# Shaping an antibody against a MazG family protein

The surface covered by this antibody Fv was mostly helical: a hydrophobic patch edged by aspartates, a short loop with accessible backbone, and a charged stretch near the N-terminus. It belonged to a MazG nucleotide pyrophosphohydrolase family protein from Rhizobiaceae. All structures and effects on binding here are a prediction model's presumably reasonable guesses, not measurements.

Target: MSTISLRDLAAPECEALLEKLALTLERNADWAATEGDDELEALMRVVGSGILSVAHDLAAADIFLVEDVAARAVSLITTFHVKYPHYPIGPNLH

Starting design: VH: EVQLVQSGAEVKKPGESLKISCKGSGYSLIRSSIGWVRQMPGKGLEWMGIINPFFSLIRYSPSFQGQVTISADKSITTAYLQWSSLKASDTAMYYCARFYNNREEVDGHWGQGTLVTVSS VL: DIVMTQTPLSSPVTLGQPASISCRSSQSLVTSKGNTYLYWLQQRPGQPPRLLIYEASKRYSGVPDRFSGSGAGTDFTLKISRVEAEDVGVYYCMQGMELPLTFGGGTKVEIK

Co-folded model of the target and the binder:
Amino acid sequence: MSTISLRDLAAPECEALLEKLALTLERNADWAATEGDDELEALMRVVGSGILSVAHDLAAADIFLVEDVAARAVSLITTFHVKYPHYPIGPNLH
Amino acid sequence: EVQLVQSGAEVKKPGESLKISCKGSGYSLIRSSIGWVRQMPGKGLEWMGIINPFFSLIRYSPSFQGQVTISADKSITTAYLQWSSLKASDTAMYYCARFYNNREEVDGHWGQGTLVTVSS
Amino acid sequence: DIVMTQTPLSSPVTLGQPASISCRSSQSLVTSKGNTYLYWLQQRPGQPPRLLIYEASKRYSGVPDRFSGSGAGTDFTLKISRVEAEDVGVYYCMQGMELPLTFGGGTKVEIK
Repeated sequence: MSTISLRDLAAPECEALLEKLALTLERNADWAATEGDDELEALMRVVGSGILSVAHDLAAADIFLVEDVAARAVSLITTFHVKYPHYPIGPNLH
Repeated sequence: EVQLVQSGAEVKKPGESLKISCKGSGYSLIRSSIGWVRQMPGKGLEWMGIINPFFSLIRYSPSFQGQVTISADKSITTAYLQWSSLKASDTAMYYCARFYNNREEVDGHWGQGTLVTVSS
Repeated sequence: DIVMTQTPLSSPVTLGQPASISCRSSQSLVTSKGNTYLYWLQQRPGQPPRLLIYEASKRYSGVPDRFSGSGAGTDFTLKISRVEAEDVGVYYCMQGMELPLTFGGGTKVEIK
């Protein structure tokens, strides 16, 4: 997954996208748990729940900050799918 | 009202360490980051890096990577700029700035500056 | 890094006359959605910089309407329609399109 361009979204659209990233992290954490990968499960779950807890304020944040947080989430999602390529990539993160 | 208050002027010798501060108020920690800008005597502005105190997310200008340390204490909404060993070429005015842009709102508040003089 | 080239270096102006400052970026500062990440700053003698213009043309709160910005893509202009004594200082363009943030070299506006 390449760079997400969040700076062109209105705050509600940005919030919805951040929530989708966070839910994807939590879904992939459940899959990591099934694989017995406790370290990746914990990391994805912490980041996912963290984003959900502040998504409203984060969506209204400075554009570089929003992009850095989103990039961290995407990096973790990518790491999971590289390690376990048989799981479907979704939902679409754009 | 957004305010950025910097620590006072410093006179130092080469080789000494220094940590200067920028205390922010009047805005959400989650929503914006604090940047550091150098202005050498009689020269223009140079962006050094940026930190979000809430997330501890730090980005450095390539020119300053490894030359300074940017840090923060989110409990008191304070960002720091630190040198482990000062050089005479570090003599400059240092500003912190809150540059906030979420495309619909923009804010640009600057601290008053901290003059750092390094001479033997 | 996006290089910002600013002209002129110095702009001596008769009080009440216009001033015009140009800024060119090495890359486009406009997104595909039309958002422009070009800013103008003013630094009065002995003071920190302050924001004048954002999004190339929008005046920041409290900025007098004698300041106007224009331009798109890579070429931008700041105009002061009638220079006042309080407008003496150095003006910088700045790009906010990508990190590192970069500034033009500055234009000194002074009364002749």

Numbering runs sequentially along each chain, not by an antibody scheme. Antibody residues are marked heavy or light; unmarked residues belong to the target.

## 1. Heavy S33T, F99I, Y100L; light T31N

This variant underperformed the starting design in silico. Heavy Tyr100 had hydrogen-bonded to the Ala60 backbone and light Thr31 to Asp8, while heavy Ser33 and heavy Phe99 had only grazed the target. Leucine cannot donate tyrosine's hydrogen bond, but the variant could not be placed reliably, leaving the cause open.

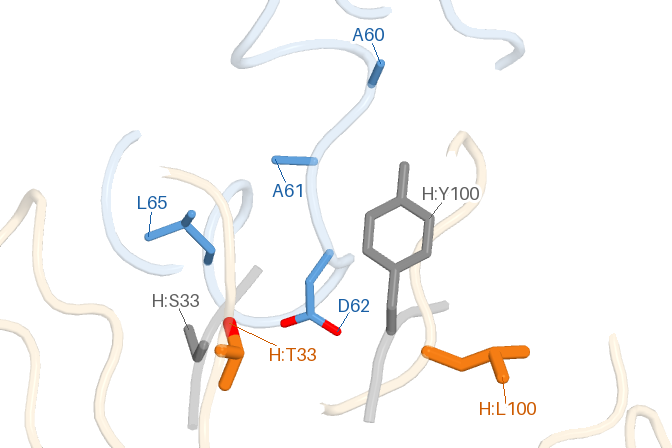
Heavy Y100L and S33T on the earlier pose, with old side chains gray, new ones orange, and target Ala60, Ala61, Asp62 and Leu65 blue. Only one of the repeated predictions is pictured each time, with dashes for its possible hydrogen bonds; the description keeps to bonds found in a majority of the models.

## 2. Heavy L57F, F99I, Y100L; light S32K

Predicted affinity rose, making this the best design so far. Where heavy Leu57 had skimmed the surface, phenylalanine rested against Phe64, Leu65 and Asp68. Heavy Leu100 lost the tyrosine's contacts, and heavy Ile99 and light Lys32 stayed peripheral. Elsewhere, heavy Ser33 gained a hydrogen bond to Asp62 as heavy Arg31 lost one.

Heavy F99I and Y100L also appeared in trial 1, so the other changes separated the two outcomes. A larger ring filling out the hydrophobic patch is a plausible explanation, though it was not isolated.

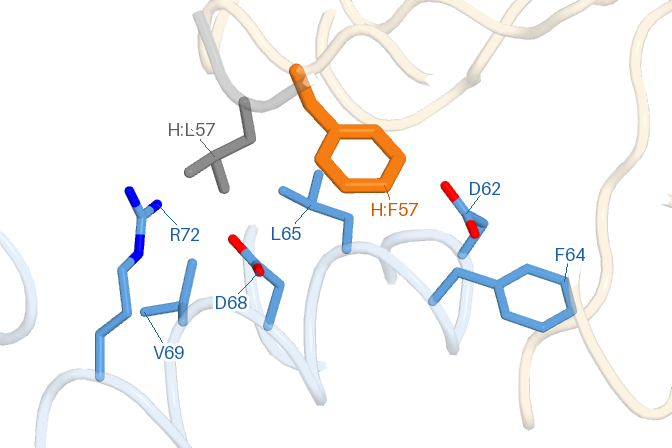
Heavy L57F beside target Phe64, Leu65 and Asp68.

## 3. Heavy E104N, D107F; light L99S, L101G

Against the trial 2 design, predicted affinity fell. Heavy Asn104 lost the glutamate's packing with Ala11 and Ala60, and light Gly101 had no side chain to reach Phe64. Light Ser99 still met that ring, while heavy position 107 remained out of contact. Heavy Phe57 also left Phe64, suggesting that poorer burial of this aromatic contributed.

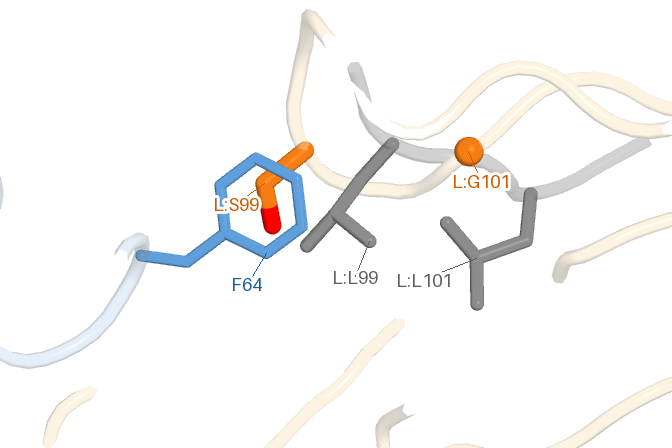
Light L99S and L101G around target Phe64.

## 4. Heavy F55V, R103M

The pair underperformed in silico. Heavy Phe55 had covered Val54, Leu58 and Leu65, and heavy Arg103 had hydrogen-bonded to the backbone of Leu9 and Ala59. No dependable complex emerged, but valine may have been too short to span the hydrophobic patch.

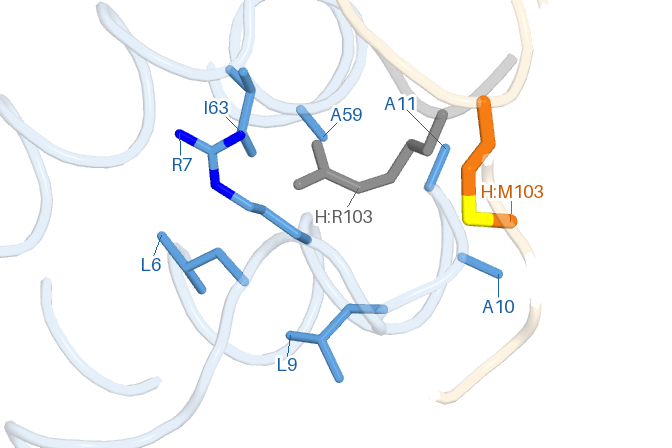
Heavy R103M near target Arg7, Leu9 and Ala59.

## 5. Heavy F57Q; light T31S, M97L, L99V

Predicted affinity fell with these changes, and the binding geometry became uncertain. Heavy Phe57 and light Leu99 had both leaned on Phe64, light Thr31 had bonded to Asp8, and the light Met97 backbone to Arg7. A polar glutamine and a shorter valine probably offered Phe64 less cover.

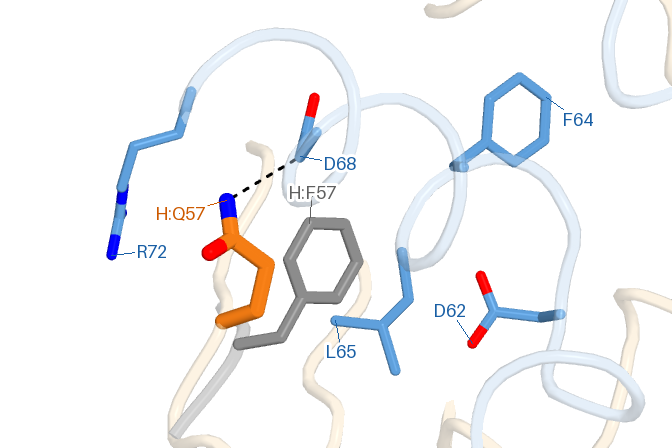
Heavy F57Q facing target Phe64, Leu65 and Asp68.

## 6. Heavy R31I, F57E, N101I; light M97Q

This combination underperformed by a wide margin in silico. It removed heavy Arg31's salt bridge to Asp57 and put a carboxylate where heavy Phe57 had met Asp68, both plausibly unfavorable on an acidic surface. Heavy Asn101 had made only glancing contact, and light Met97 had bonded through its backbone. The new contacts could not be established.

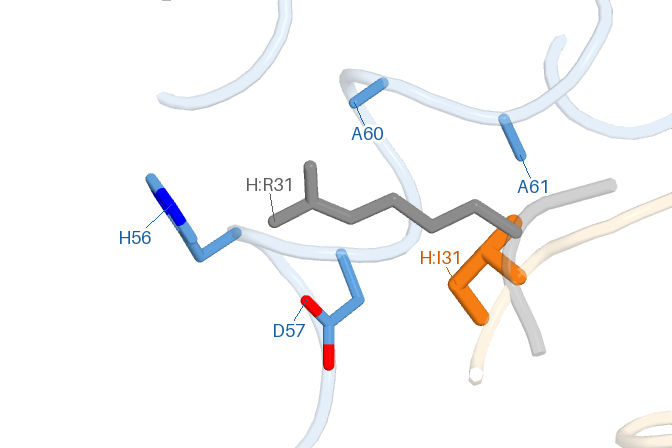
Heavy R31I on the earlier pose, near target Asp57 and Ala60.

## 7. Heavy F57G, N102I

Here predicted affinity fell. Heavy Gly57 gave up the ring's packing against Phe64, Leu65 and Asp68. Heavy Ile102 still touched Ala60 but lost the asparagine's hydrogen bond to its backbone. Either loss could have mattered.

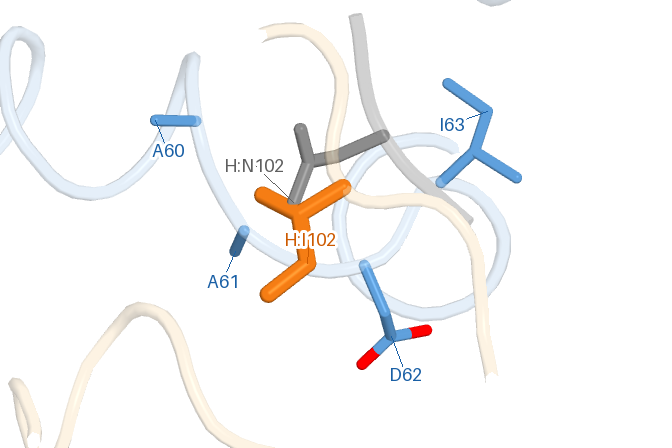
Heavy N102I beside target Ala60 through Ile63.

## 8. Heavy N52I, R59K

Predicted affinity fell sharply, with no trustworthy placement of the antibody. Heavy Asn52 had sat against Leu65, and heavy Arg59 had formed a salt bridge with Asp68. Lysine keeps the charge but lacks arginine's reach and forked hydrogen bonding, while branched isoleucine might have crowded its neighbors.

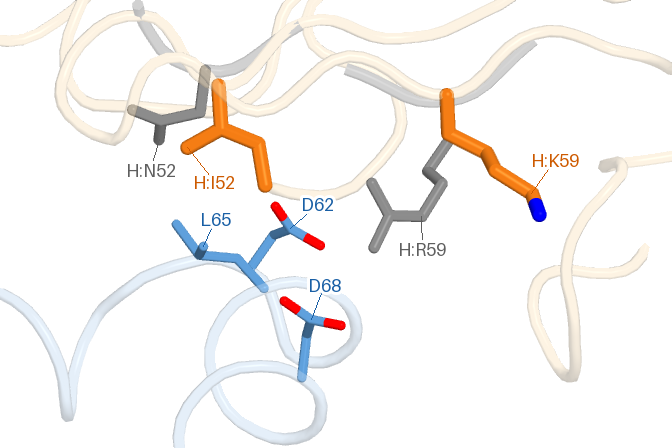
Heavy N52I and R59K on the earlier pose, with target Leu65 and Asp68.

## 9. Heavy I30R, N52V, I99N; light K33H

In silico, this variant greatly underperformed. Heavy Ile30 had contacted Asp57, heavy Asn52 Leu65, and light Lys33 Asp8, while heavy Ile99 had brushed Asp62. Heavy position 52 again received a branched side chain, but the complex was too uncertain to single out a cause.

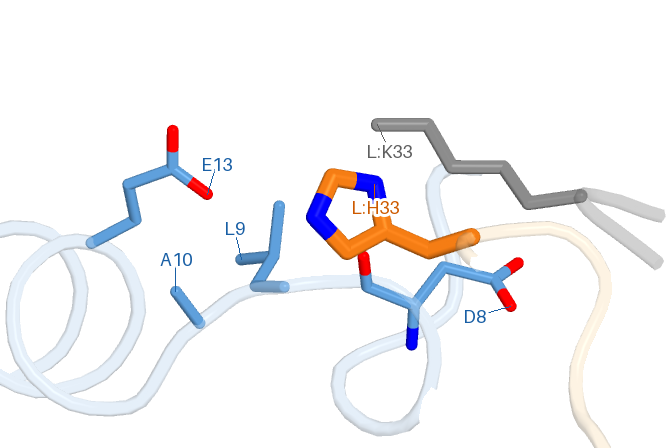
Light K33H near target Asp8, Leu9 and Glu13.

## 10. Heavy R103K; light N35Q, E98M, L99G

A large fall in predicted affinity followed. The changes replaced heavy Arg103, with its bonds to target backbone, and the marginal light Asn35 and light Glu98. Removing the light Leu99 side chain may have exposed Phe64, although no reliable structure confirmed this.

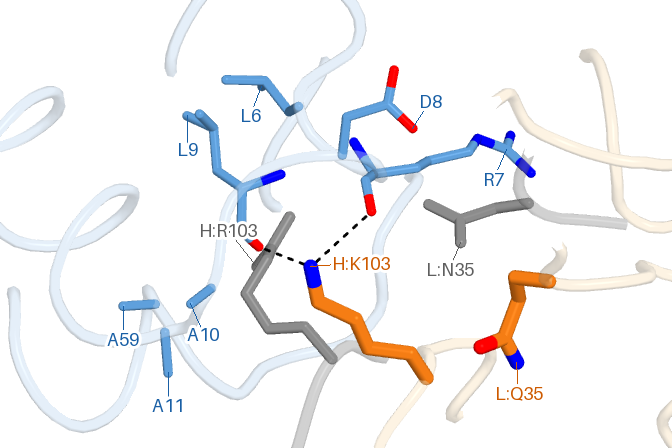
Heavy R103K and light N35Q near target Arg7, Asp8 and Leu9.

## 11. Heavy N52A, N101M

These changes underperformed in silico. Heavy Ala52 kept the contact with Leu65, and heavy Met101, like the asparagine, hardly reached the target. Heavy Asn102 lost its packing with Ala60, but hydrogen bonds to Ala11 and Arg7 appeared elsewhere. The contacts did not clearly explain the result.

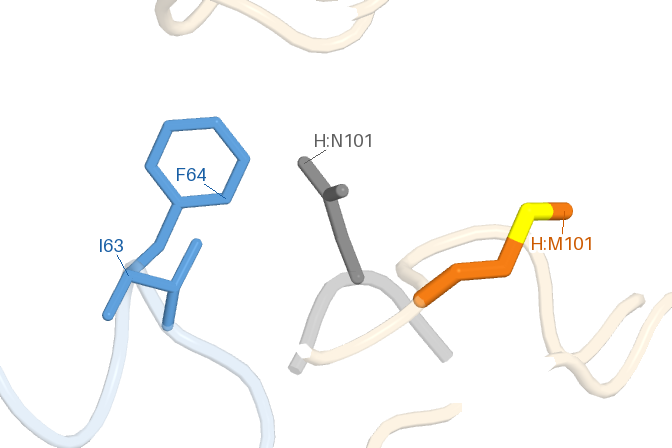
Heavy N101M beside target Ile63 and Phe64.

## 12. Heavy F55A, R103S; light K32Y, L99Y

Predicted affinity fell steeply, and the pose was unresolved. Alanine removed the heavy Phe55 ring, serine lacked heavy Arg103's reach, and tyrosine added bulk where light Leu99 had met Phe64. Light Lys32 had been peripheral. As in trial 4, lost hydrophobic cover was one possible cause.

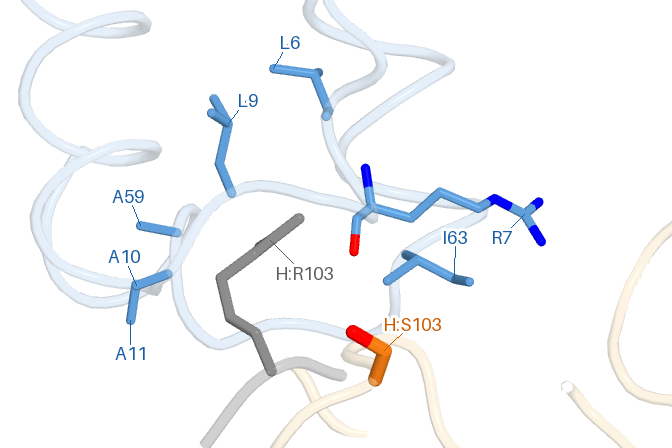
Heavy R103S on the earlier pose, near target Leu9 and Ala59.

## 13. Light K32N, K33N, G96W, E98V

This set underperformed badly in silico. Of the original residues, only light Lys33 had engaged firmly, at Asp8. Light Gly96 had lain just beside Arg7 and Phe64, where tryptophan may not have fitted. Without a credible complex, that remained conjecture.

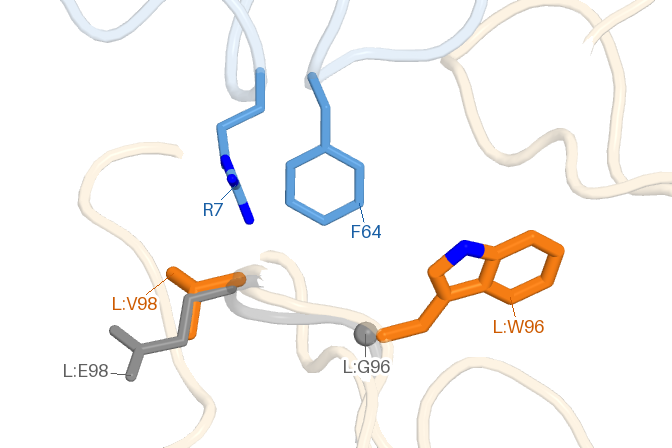
Light G96W and E98V on the earlier pose, with target Arg7 and Phe64.

## 14. Heavy F54I, I99L, R103T; light E98R

Predicted affinity fell far below that of the trial 2 design, still the best design so far. Among the replaced residues, only heavy Arg103 had made substantial contact, with Leu9, Cys14 and Ala59. The variant found no convincing orientation, so lost contacts could not be distinguished from altered loop shape.

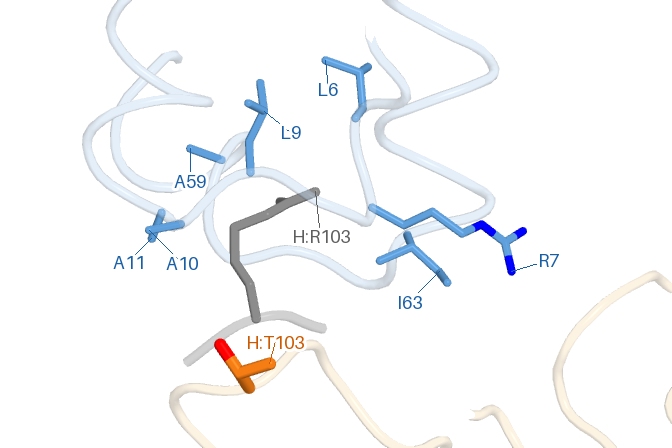
Heavy R103T on the earlier pose, near target Leu9 and Ala59.

## 15. Heavy S28N, D107K

The pair outperformed in silico and became the best design so far. Heavy Ser28 had made no lasting contact, whereas the longer asparagine hydrogen-bonded to Asp57 and packed against it. Heavy position 107 stayed off the interface, though its charge reversal may have suited the acidic target. Meanwhile, heavy Ile99 settled against Asp62 and heavy Asn102 let go of Ala60.

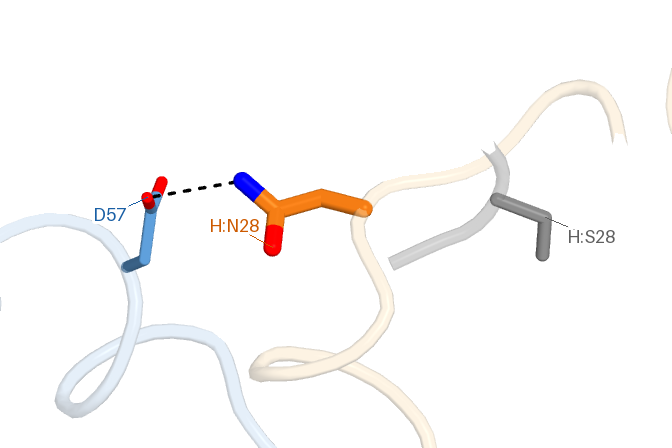
Heavy S28N beside target Asp57, with the old binder laid onto the new pose.

## 16. Heavy N28S, K107E; light K32G, K33S

Relative to the trial 15 design, predicted affinity fell sharply. Heavy Ser28 lost the bond to Asp57, and heavy Ile99 its packing with Asp62. Light Ser33 gained a hydrogen bond to Asp8 as light Asn35 lost one, while heavy Glu107 and light Gly32 made little or no contact. Removing three lysines and adding a glutamate may also have worsened the charge match.

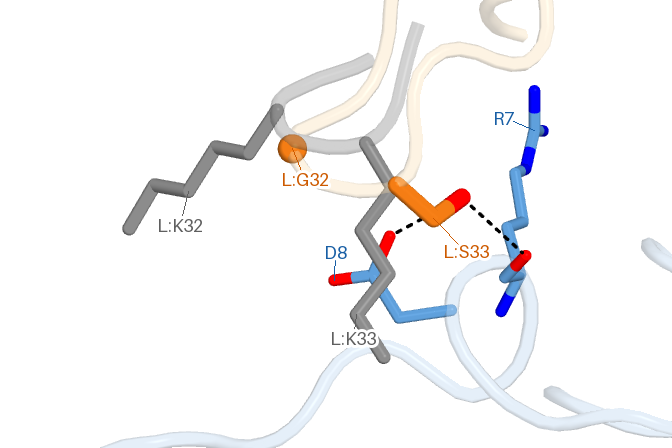
Light K33S and K32G near target Arg7 and Asp8.

## 17. Heavy L29K, N101I, R103P, G108L

This variant far outperformed the trial 15 design in silico, and its changes were kept. In that design, heavy Asn101 had bonded to the backbone of Ala60 and Ala61; heavy Ile101 instead used its own backbone to bond with Asp62 and Ile63. Heavy Pro103 lay against Arg7, replacing the arginine's contacts with Leu6 and Ala11. Heavy Leu100 and heavy Arg31 gained packing at Ala61, although heavy Ser33 and light Asn35 lost hydrogen bonds.

Proline restricts backbone motion and may have shaped heavy CDR3 for main-chain pairing, which the earlier replacements there could not do in the same way. Yet no change was isolated: heavy N101I had also appeared in trial 6, and heavy positions 29 and 108, out of contact before and after, could have acted indirectly.

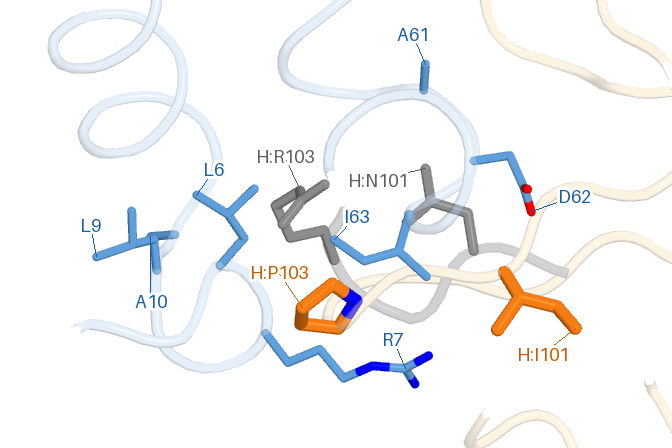
Heavy R103P and N101I with target Arg7, Asp62 and Ile63.

## What this target wants from a binder

The trial 17 design was the overall best, with predicted affinity far above the start. It carried heavy S28N, L29K, L57F, F99I, Y100L, N101I, R103P, D107K and G108L, plus light S32K.

Final design: VH: EVQLVQSGAEVKKPGESLKISCKGSGYNKIRSSIGWVRQMPGKGLEWMGIINPFFSFIRYSPSFQGQVTISADKSITTAYLQWSSLKASDTAMYYCARILINPEEVKLHWGQGTLVTVSS VL: DIVMTQTPLSSPVTLGQPASISCRSSQSLVTKKGNTYLYWLQQRPGQPPRLLIYEASKRYSGVPDRFSGSGAGTDFTLKISRVEAEDVGVYYCMQGMELPLTFGGGTKVEIK

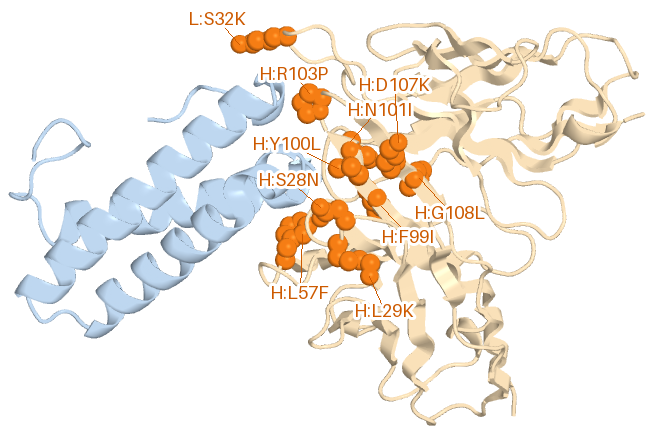
The final complex, with the target pale blue, the binder pale orange, and side chains differing from the start as orange spheres.

The predictions favor aromatic rings at heavy 55 and 57 over Val54, Leu58, Phe64 and Leu65, with leucines at light 99 and 101 against Phe64. At the acidic rim, they favor heavy Asn28 and heavy Arg31 for Asp57, heavy Arg59 for Asp68, and light Lys33 for Asp8. The preferred heavy CDR3 paired the backbone of heavy Ile101 with the target, offered heavy Asn102 to the Ala60 and Ala61 backbone, and set heavy Pro103 against Arg7.

They disfavor shrinking the hydrophobic contacts, removing positive charge near the aspartates, replacing heavy Asn52, and adding bulk at light Gly96. Because every trial combined changes, these preferences are firmer as a pattern than at any single position.